Engineer: The site mixes greasy side chains with polar groups along strands and loops. How does a nanobody cover the former without stranding the latter away from water? Our target is a DUF6916 domain-containing protein from Shewanella.

Target sequence: MIDQANNLPIPSYQTFKQLIGKTVNVEDPQGNHLELIIDEIVTGSAHNQNYESFTTRLKDTLPNRVPQGCYTFSHPIIGKQWLFCSAISATQYEIVINREVEL

Starting nanobody, numbered sequentially rather than by an antibody scheme: EVQLVESGGGLVQPGGSLRLSCTASGMDGIILAMGWYRQAPGNQRELAATIFINGRLNYADSVKGRFTISRDKNTVYLQMNSLKPEDTAVYYCHLYYFKRGTGQFDYWGQGTQVTVSS

Predicted complex (target, then binder):
């Protein structure tokens, strides 16, 4: 079960930017929790006003070796968001997002 | 190129039923979730139902017990029973998609109008 998220399933670039330097809670499918720190956000070459392409880099203070997969990320700014997270190392992770700005 | 083709909207009387469908094509990755969001005039787009790759379902409280989401491969369905005037909205198909090496994407359908009225 996934609790109420923000208005869109994938948060916008501006929403993620508000998280730089902040700690987010990460919940796995078994209900285990851990914390990751949003380290930086880097835009890709396709990023513009109609199409957002960006990578959120996260770090762990402990070498938890979180396997890549979908997790529930939560913070008051984003609410609860179910996102795919890639493992780069025992303590480093990435969330790579590509979204059309649509309405 | 990813495409979403929606169908099934229309005009129904209160208490009636409609079944929405949305087929995703042009993907070379993994569908992580598919679902339906709705937007009434003057309101924000809000969740109706989502079905995830792991089989989990998420429904808005306002539709629980009346709406049923299901998925068959690249097609998601929303069975809407016991429709009320408050369900009147444009319903948008939503695709949450992952492509290895590129990352995750979301895509929106063009929307289909559901009107519940006498």
């Amino acid at each position: 079960m996934i609790d109420q998220a923000n208005n869109l399933p994938i948060p916008s670039y501006q929403t993620f930017k508000q998280l730089i330097g902040k700690t987010v809670n990460v919940e796995d499918p078994q209900g285990n929790h851990l914390e990751l720190i949003i380290d930086e956000i880097v835009t890709g070459s396709a990023h513009n006003q109609n199409y957002e392409s960006f990578t959120t880099r996260l770090k762990d203070t402990l070498p938890n070796r979180v396997p890549q997969g979908c997790y529930t990320f939560s913070h008051p700014i984003i609410g609860k968001q179910w996102l795919f997270c890639s493992a780069i190392s025992a303590t480093q992770y990435e969330i790579v997002i590509n979204r059309e700005v649509e309405l | 190129e990813v495409q979403l083709v929606e169908s099934g909207g229309g005009l129904v009387q209160p208490g009636g039923s409609l079944r929405l469908s949305c087929t995703a094509s042009g993907m070379d990755g993994i569908i992580l979730a598919m679902g339906w969001y709705r937007q009434a005039p003057g309101n924000q787009r809000e969740l109706a139902a989502t079905i995830f790759i792991n089989g989990r379902l998420n429904y808005a409280d306002s539709v629980k017990g009346r709406f049923t989401i299901s998925r068959d491969k690249n097609t998601v369905y929303l069975q809407m029973n016991s429709l009320k005037p408050e369900d009147t909205a444009v319903y948008y198909c939503h695709l949450y998609y992952f492509k290895r090496g590129t990352g995750q994407f979301d895509y929106w359908g063009q929307g289909t109008q559901v009107t519940v009225s006498s």

Analyst: That takes matching both shape and hydrogen bonding. All structures and binding changes here are computational predictions, not measurements.

Engineer: What about L32M+T102L, in the binder's CDR1 and CDR3?

Analyst: Leu32 and Thr102 have no assignable contacts, since the starting nanobody cannot be placed reliably. Predicted binding is improved, and this candidate becomes the incumbent. Met32 rests against target Trp82, while the Leu102 backbone hydrogen-bonds to target Asn98. Flexible methionine may fit the indole ring well, but neither mutation can take sole credit.

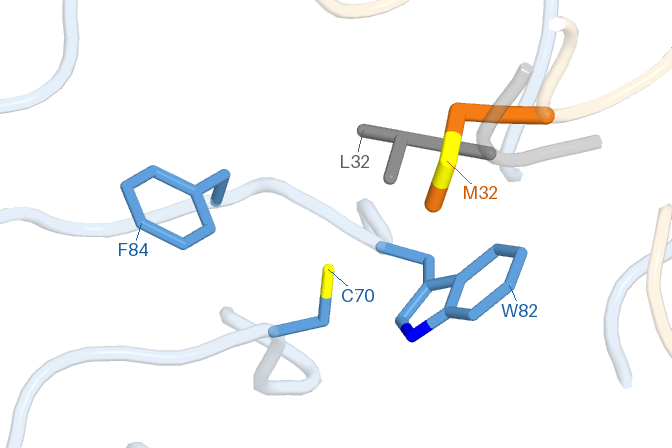
L32M near target Cys70, Trp82 and Phe84, with the old side chain gray, the new one orange and target residues blue. Only one of the repeated predictions is pictured each time, with dashes for its possible hydrogen bonds; some don't hold up in repeat predictions, and the text doesn't count them.

Engineer: And A33S+L102T?

Analyst: Ala33 in CDR1 grazes target Leu8, and Leu102 makes that backbone bond. By the model, this candidate is less likely to bind. No reliable placement remains. Threonine at 102 also accompanied the uncertain starting structure, though Ser33 could share the blame.

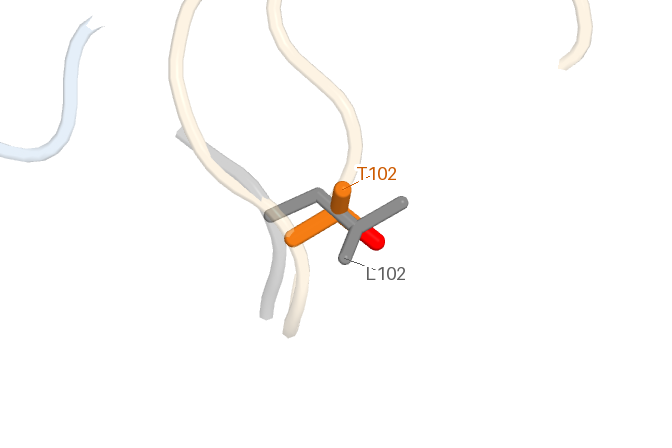
L102T, with no target residue close enough to draw.

Engineer: How does G103F+D106N fare in CDR3?

Analyst: Gly103 brushes target Val96 and Asn98. Asp106 lies against target Ile10 and Arg99, hydrogen-bonds to the Ile10 backbone, and pairs its own backbone with target Asn98 and Glu100. Predicted binding is greatly reduced, with no dependable structure. Replacing glycine with a bulky ring may distort the loop, but the two effects are inseparable.

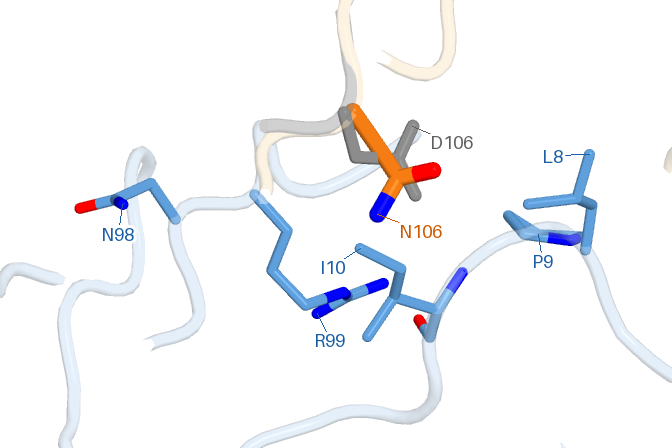
D106N laid onto the earlier pose, near target Ile10, Asn98 and Arg99.

Engineer: What does D106L do alone?

Analyst: It replaces that same aspartate beside target Ile10 and Arg99, and predicted binding is reduced. Leu106 keeps the packing and backbone pairing but loses the hydrogen bond to Ile10. Binder Tyr37, His94 and Tyr96 also lose contacts with target Leu8, suggesting a looser hold on that loop.

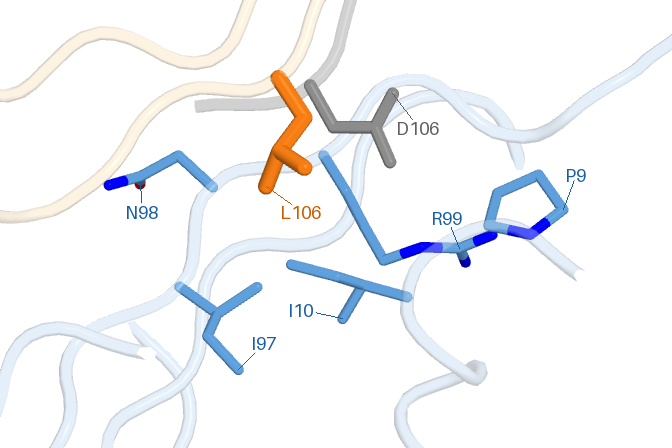
D106L near target Pro9, Ile10 and Arg99.

Engineer: What about Q104F, also in CDR3?

Analyst: Gln104 nestles among target Ile10, Leu83, Phe84 and Ile97, hydrogen-bonds to the backbones of Phe84 and Val96, and pairs its own backbone with Val96 and Asn98. The candidate is far less likely to bind, by the model, and its position becomes uncertain. Despite the greasy surroundings, this spot probably needs glutamine's amide to satisfy backbone groups, which a phenyl ring cannot do.

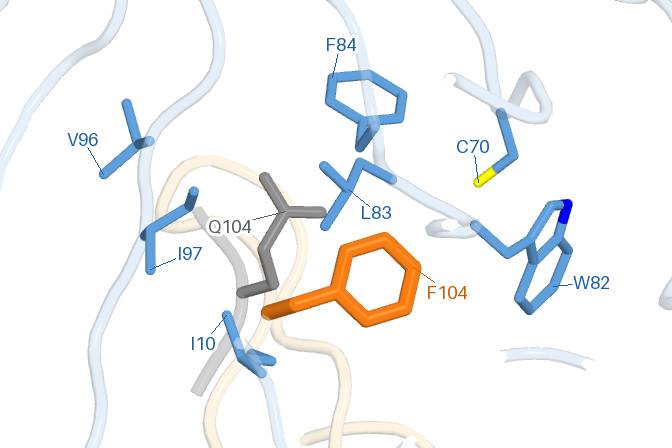
Q104F near target Ile10, Leu83, Phe84 and Val96.

Engineer: And N58S+L102I?

Analyst: Asn58 in CDR2 touches target Ala5, and Leu102 bonds to target Asn98. The pair reduces predicted binding. Ser58 hydrogen-bonds to the backbones of target Gln4 and Ala5, and binder Leu47 reaches Ala5, but Ile102 only skims target Val96 and Asn98. Isoleucine, like threonine, branches next to the backbone and may disturb this loop, though neither is tested alone.

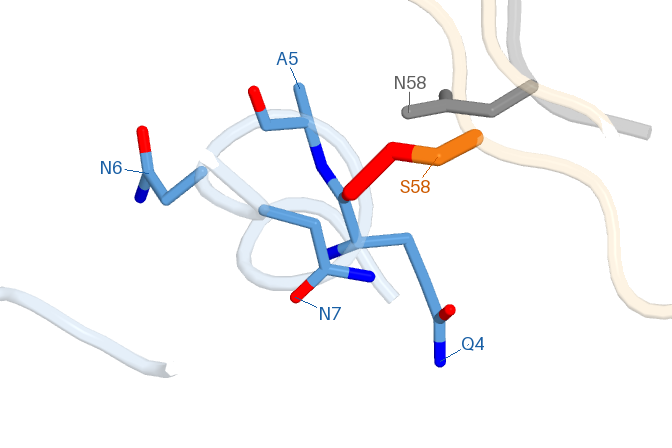
N58S near target Gln4, Ala5, Asn6 and Asn7.

Engineer: What happens with F98Q in CDR3?

Analyst: Binder Phe98 leans on target Phe84. Predicted binding is essentially unchanged, so the incumbent stays. The nanobody adopts a different pose, with Gln98 lightly touching target Ile10, Asn98 and Arg99. That rearrangement prevents concluding that the ring is dispensable in the original pose.

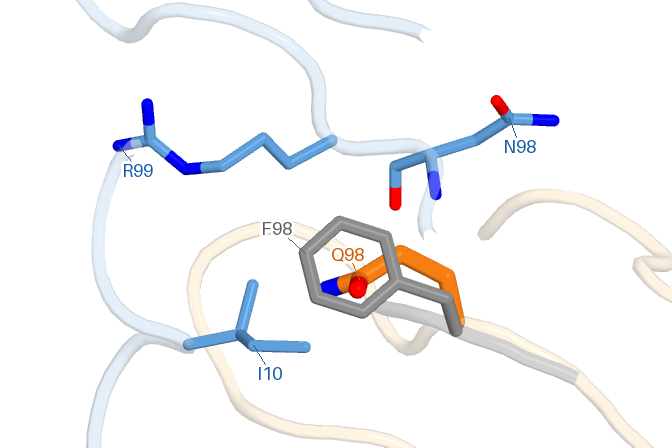
F98Q with the old binder laid onto the new pose, near target Ile10, Asn98 and Arg99.

Engineer: And L102F?

Analyst: Leu102 engages target Asn98 through its backbone. By the model, the candidate is about as likely to bind, and Leu102 is retained. Phe102 preserves that bond; binder Arg56 gains contact with target Asp3, while binder His94 leaves target Leu8. Backbone geometry seems to matter more here than side-chain size.

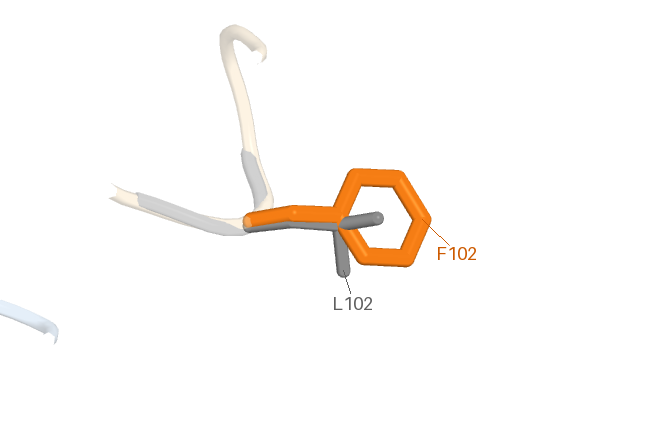
L102F, with no target residue within drawing distance.

Engineer: What about F105I, further along CDR3?

Analyst: Phe105 lies against target Asn98. Predicted binding is sharply reduced, and the complex cannot be modelled with confidence. A flat ring probably covers the asparagine in a way that shorter, branched isoleucine cannot.

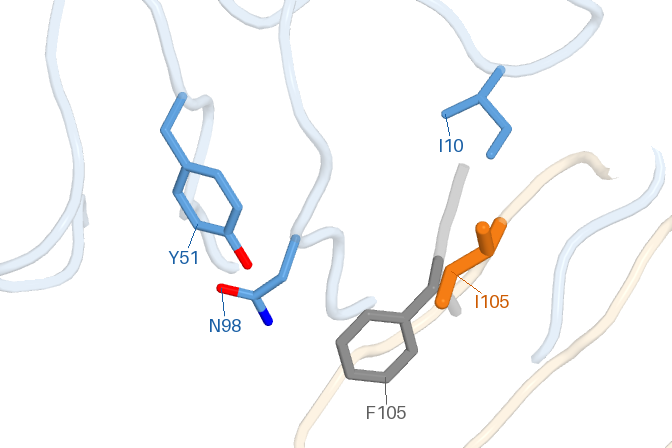
F105I near target Ile10, Tyr51 and Asn98.

Engineer: And F105P?

Analyst: This replaces the same ring over target Asn98. The model makes it much less likely to bind, again without a trustworthy placement. Proline lacks the aromatic face too, and may also bend a stretch whose flanking residues pair with the target's backbone.

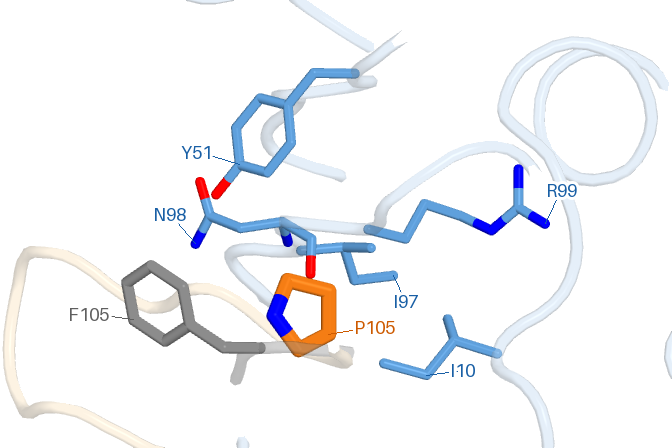
F105P laid onto the earlier pose, near target Tyr51, Ile97 and Asn98.

Engineer: How about Y107N, at the end of CDR3?

Analyst: Tyr107 rests against target Glu100. Predicted binding is greatly improved, making this the incumbent. Asn107 keeps the contact and adds a hydrogen bond to Glu100, although binder His94 loses touch with target Leu8. A compact amide donor plausibly suits the carboxylate better than a bulky ring.

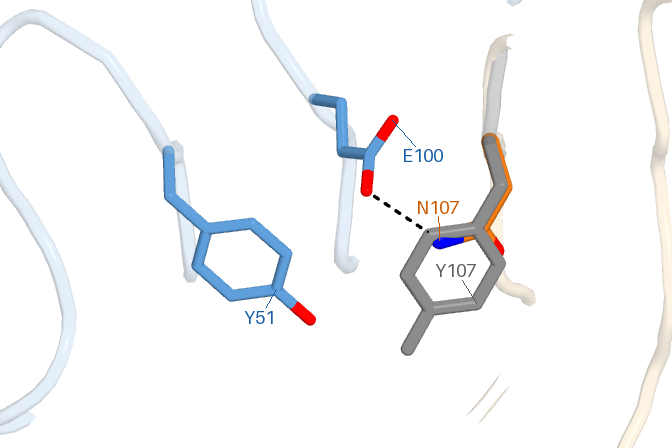
Y107N near target Tyr51 and Glu100.

Engineer: What does Y96R+G103R do to CDR3?

Analyst: Binder Tyr96 touches target Ile10 and hydrogen-bonds to the backbone of target Trp82; Gly103 grazes target Val96. This candidate is far less likely to bind, by the model, and no convincing arrangement emerges. Either a charge in greasy surroundings or the loss of glycine could be responsible.

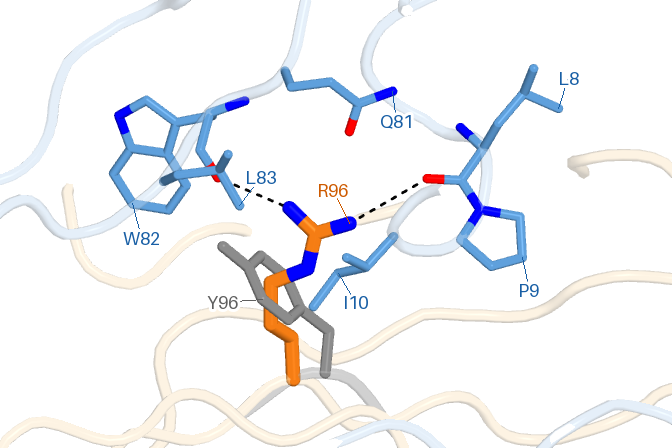
Y96R near target Leu8, Ile10, Trp82 and Leu83.

Engineer: And D106Y?

Analyst: Asp106 now contacts target Pro9, Ile10 and Arg99, with its hydrogen bond to Ile10 and its backbone pairing intact. The mutation improves predicted binding and is carried forward. Tyr106 keeps the pairing with target Asn98 and Glu100 and lies against Ile10, Ile97 and Arg99, while binder Tyr96 and Gln104 lose contact with Ile10. The ring may repay the lost hydrogen bond by reaching Ile97, which leucine did not do in the earlier background.

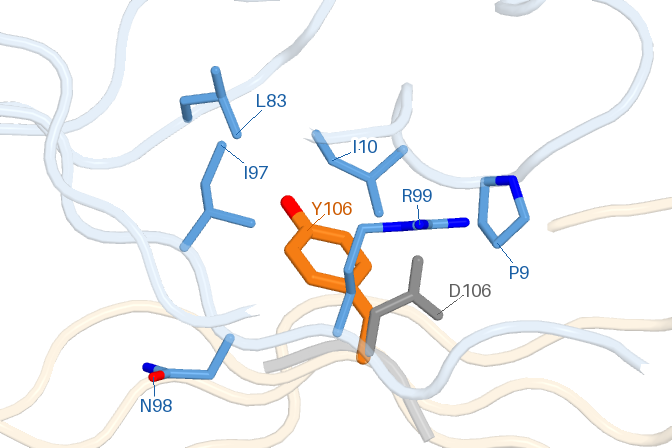
D106Y near target Ile10, Ile97 and Arg99.

Engineer: What about I53T+F105W?

Analyst: Ile53 in CDR2 presses against target Trp82, and Phe105 covers target Asn98. Together they leave the candidate less likely to bind, by the model. Trp105 keeps Asn98 and hydrogen-bonds to target Tyr51, but Thr53 scarcely reaches Trp82. Binder Tyr37 loses target Leu8 and Pro9, and Tyr106 loses target Ile10, despite new contacts elsewhere. Thinner cover of Trp82 or repacking around the larger ring could explain it.

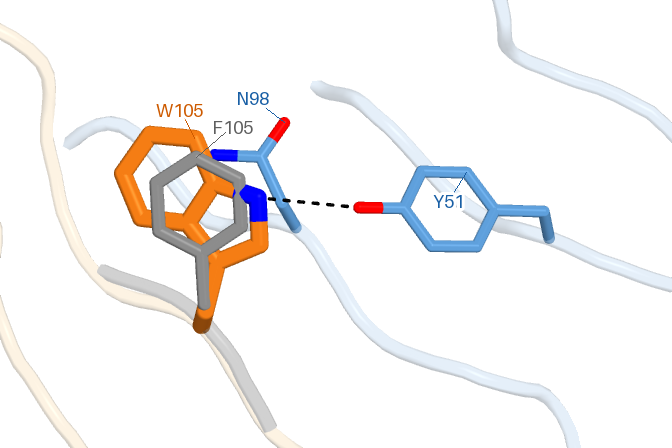
F105W near target Tyr51 and Asn98.

Engineer: And F98Y?

Analyst: Binder Phe98 still meets target Phe84. Predicted binding is reduced. Tyr98 keeps that contact, but binder Gln104 loses a hydrogen bond to the backbone of target Val96. The added hydroxyl may perturb the neighboring network indirectly.

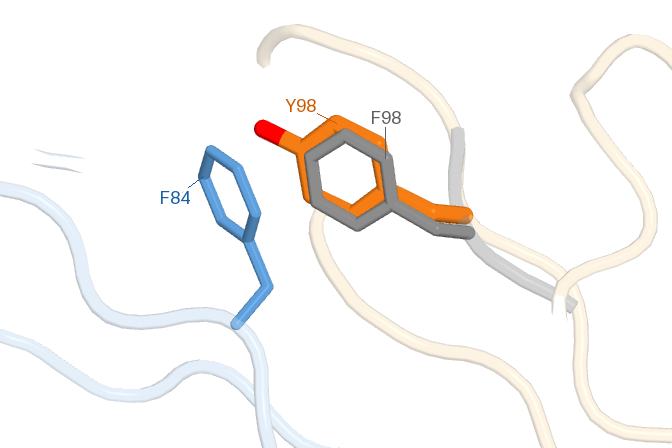
F98Y beside target Phe84.

Engineer: What happens with G103S?

Analyst: Gly103 has only glancing contact with target Val96 and Asn98. Predicted binding is severely reduced. Ser103 touches them just as lightly, but binder Leu102 loses its backbone bond to Asn98, and new contacts between binder Leu47 and target Asn7 do not compensate. The loop probably needs backbone angles that favor glycine, consistent with the phenylalanine and arginine candidates.

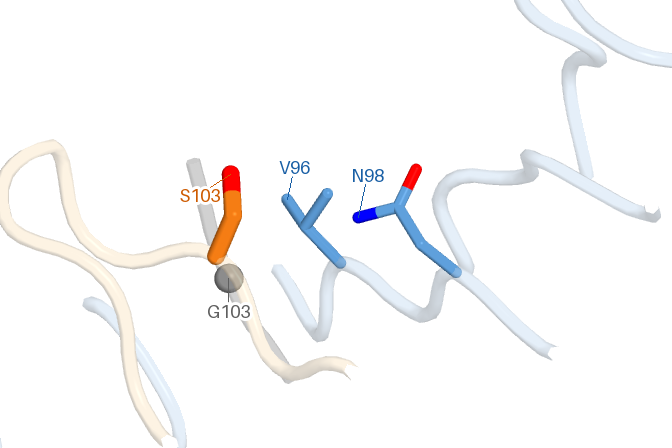
G103S near target Val96 and Asn98.

Engineer: Which design comes out best overall?

Analyst: The one carrying L32M+T102L+D106Y+Y107N. Its predicted binding is greatly improved over the start, and its modelled interface is confident.

Final sequence: EVQLVESGGGLVQPGGSLRLSCTASGMDGIIMAMGWYRQAPGNQRELAATIFINGRLNYADSVKGRFTISRDKNTVYLQMNSLKPEDTAVYYCHLYYFKRGLGQFYNWGQGTQVTVSS

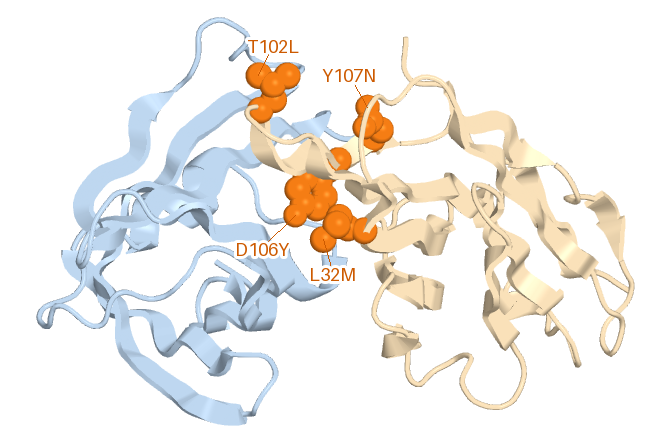
The final complex, with the target pale blue, the binder pale orange and side chains that differ from the start as orange spheres.

Engineer: So what does this target want from a binder?

Analyst: The predictions favor a CDR3 that pairs its backbone with the target strand from Val96 to Glu100. On the binder, that calls for leucine or phenylalanine at 102, glycine at 103, and glutamine at 104 to satisfy target backbone groups. Phe105 covers target Asn98, Tyr106 spans target Ile10, Ile97 and Arg99, and Asn107 offers a small hydrogen-bond donor to target Glu100.

Around that core, binder Met32, Phe52 and Ile53 give hydrophobic cover to target Trp82, binder Tyr96 bonds to its backbone, and binder Phe98 meets target Phe84. Framework Tyr37 and Trp108 sit against target Pro9, though neither is varied.

The predictions argue against replacing the binder's Gly103, or placing phenylalanine at 104, isoleucine or proline at 105, leucine at 106, or tyrosine at 98. Threonine or isoleucine at 102 is suspect on weaker evidence. Added hydrophobic bulk looks useful only where it fits and leaves the backbone pairing intact.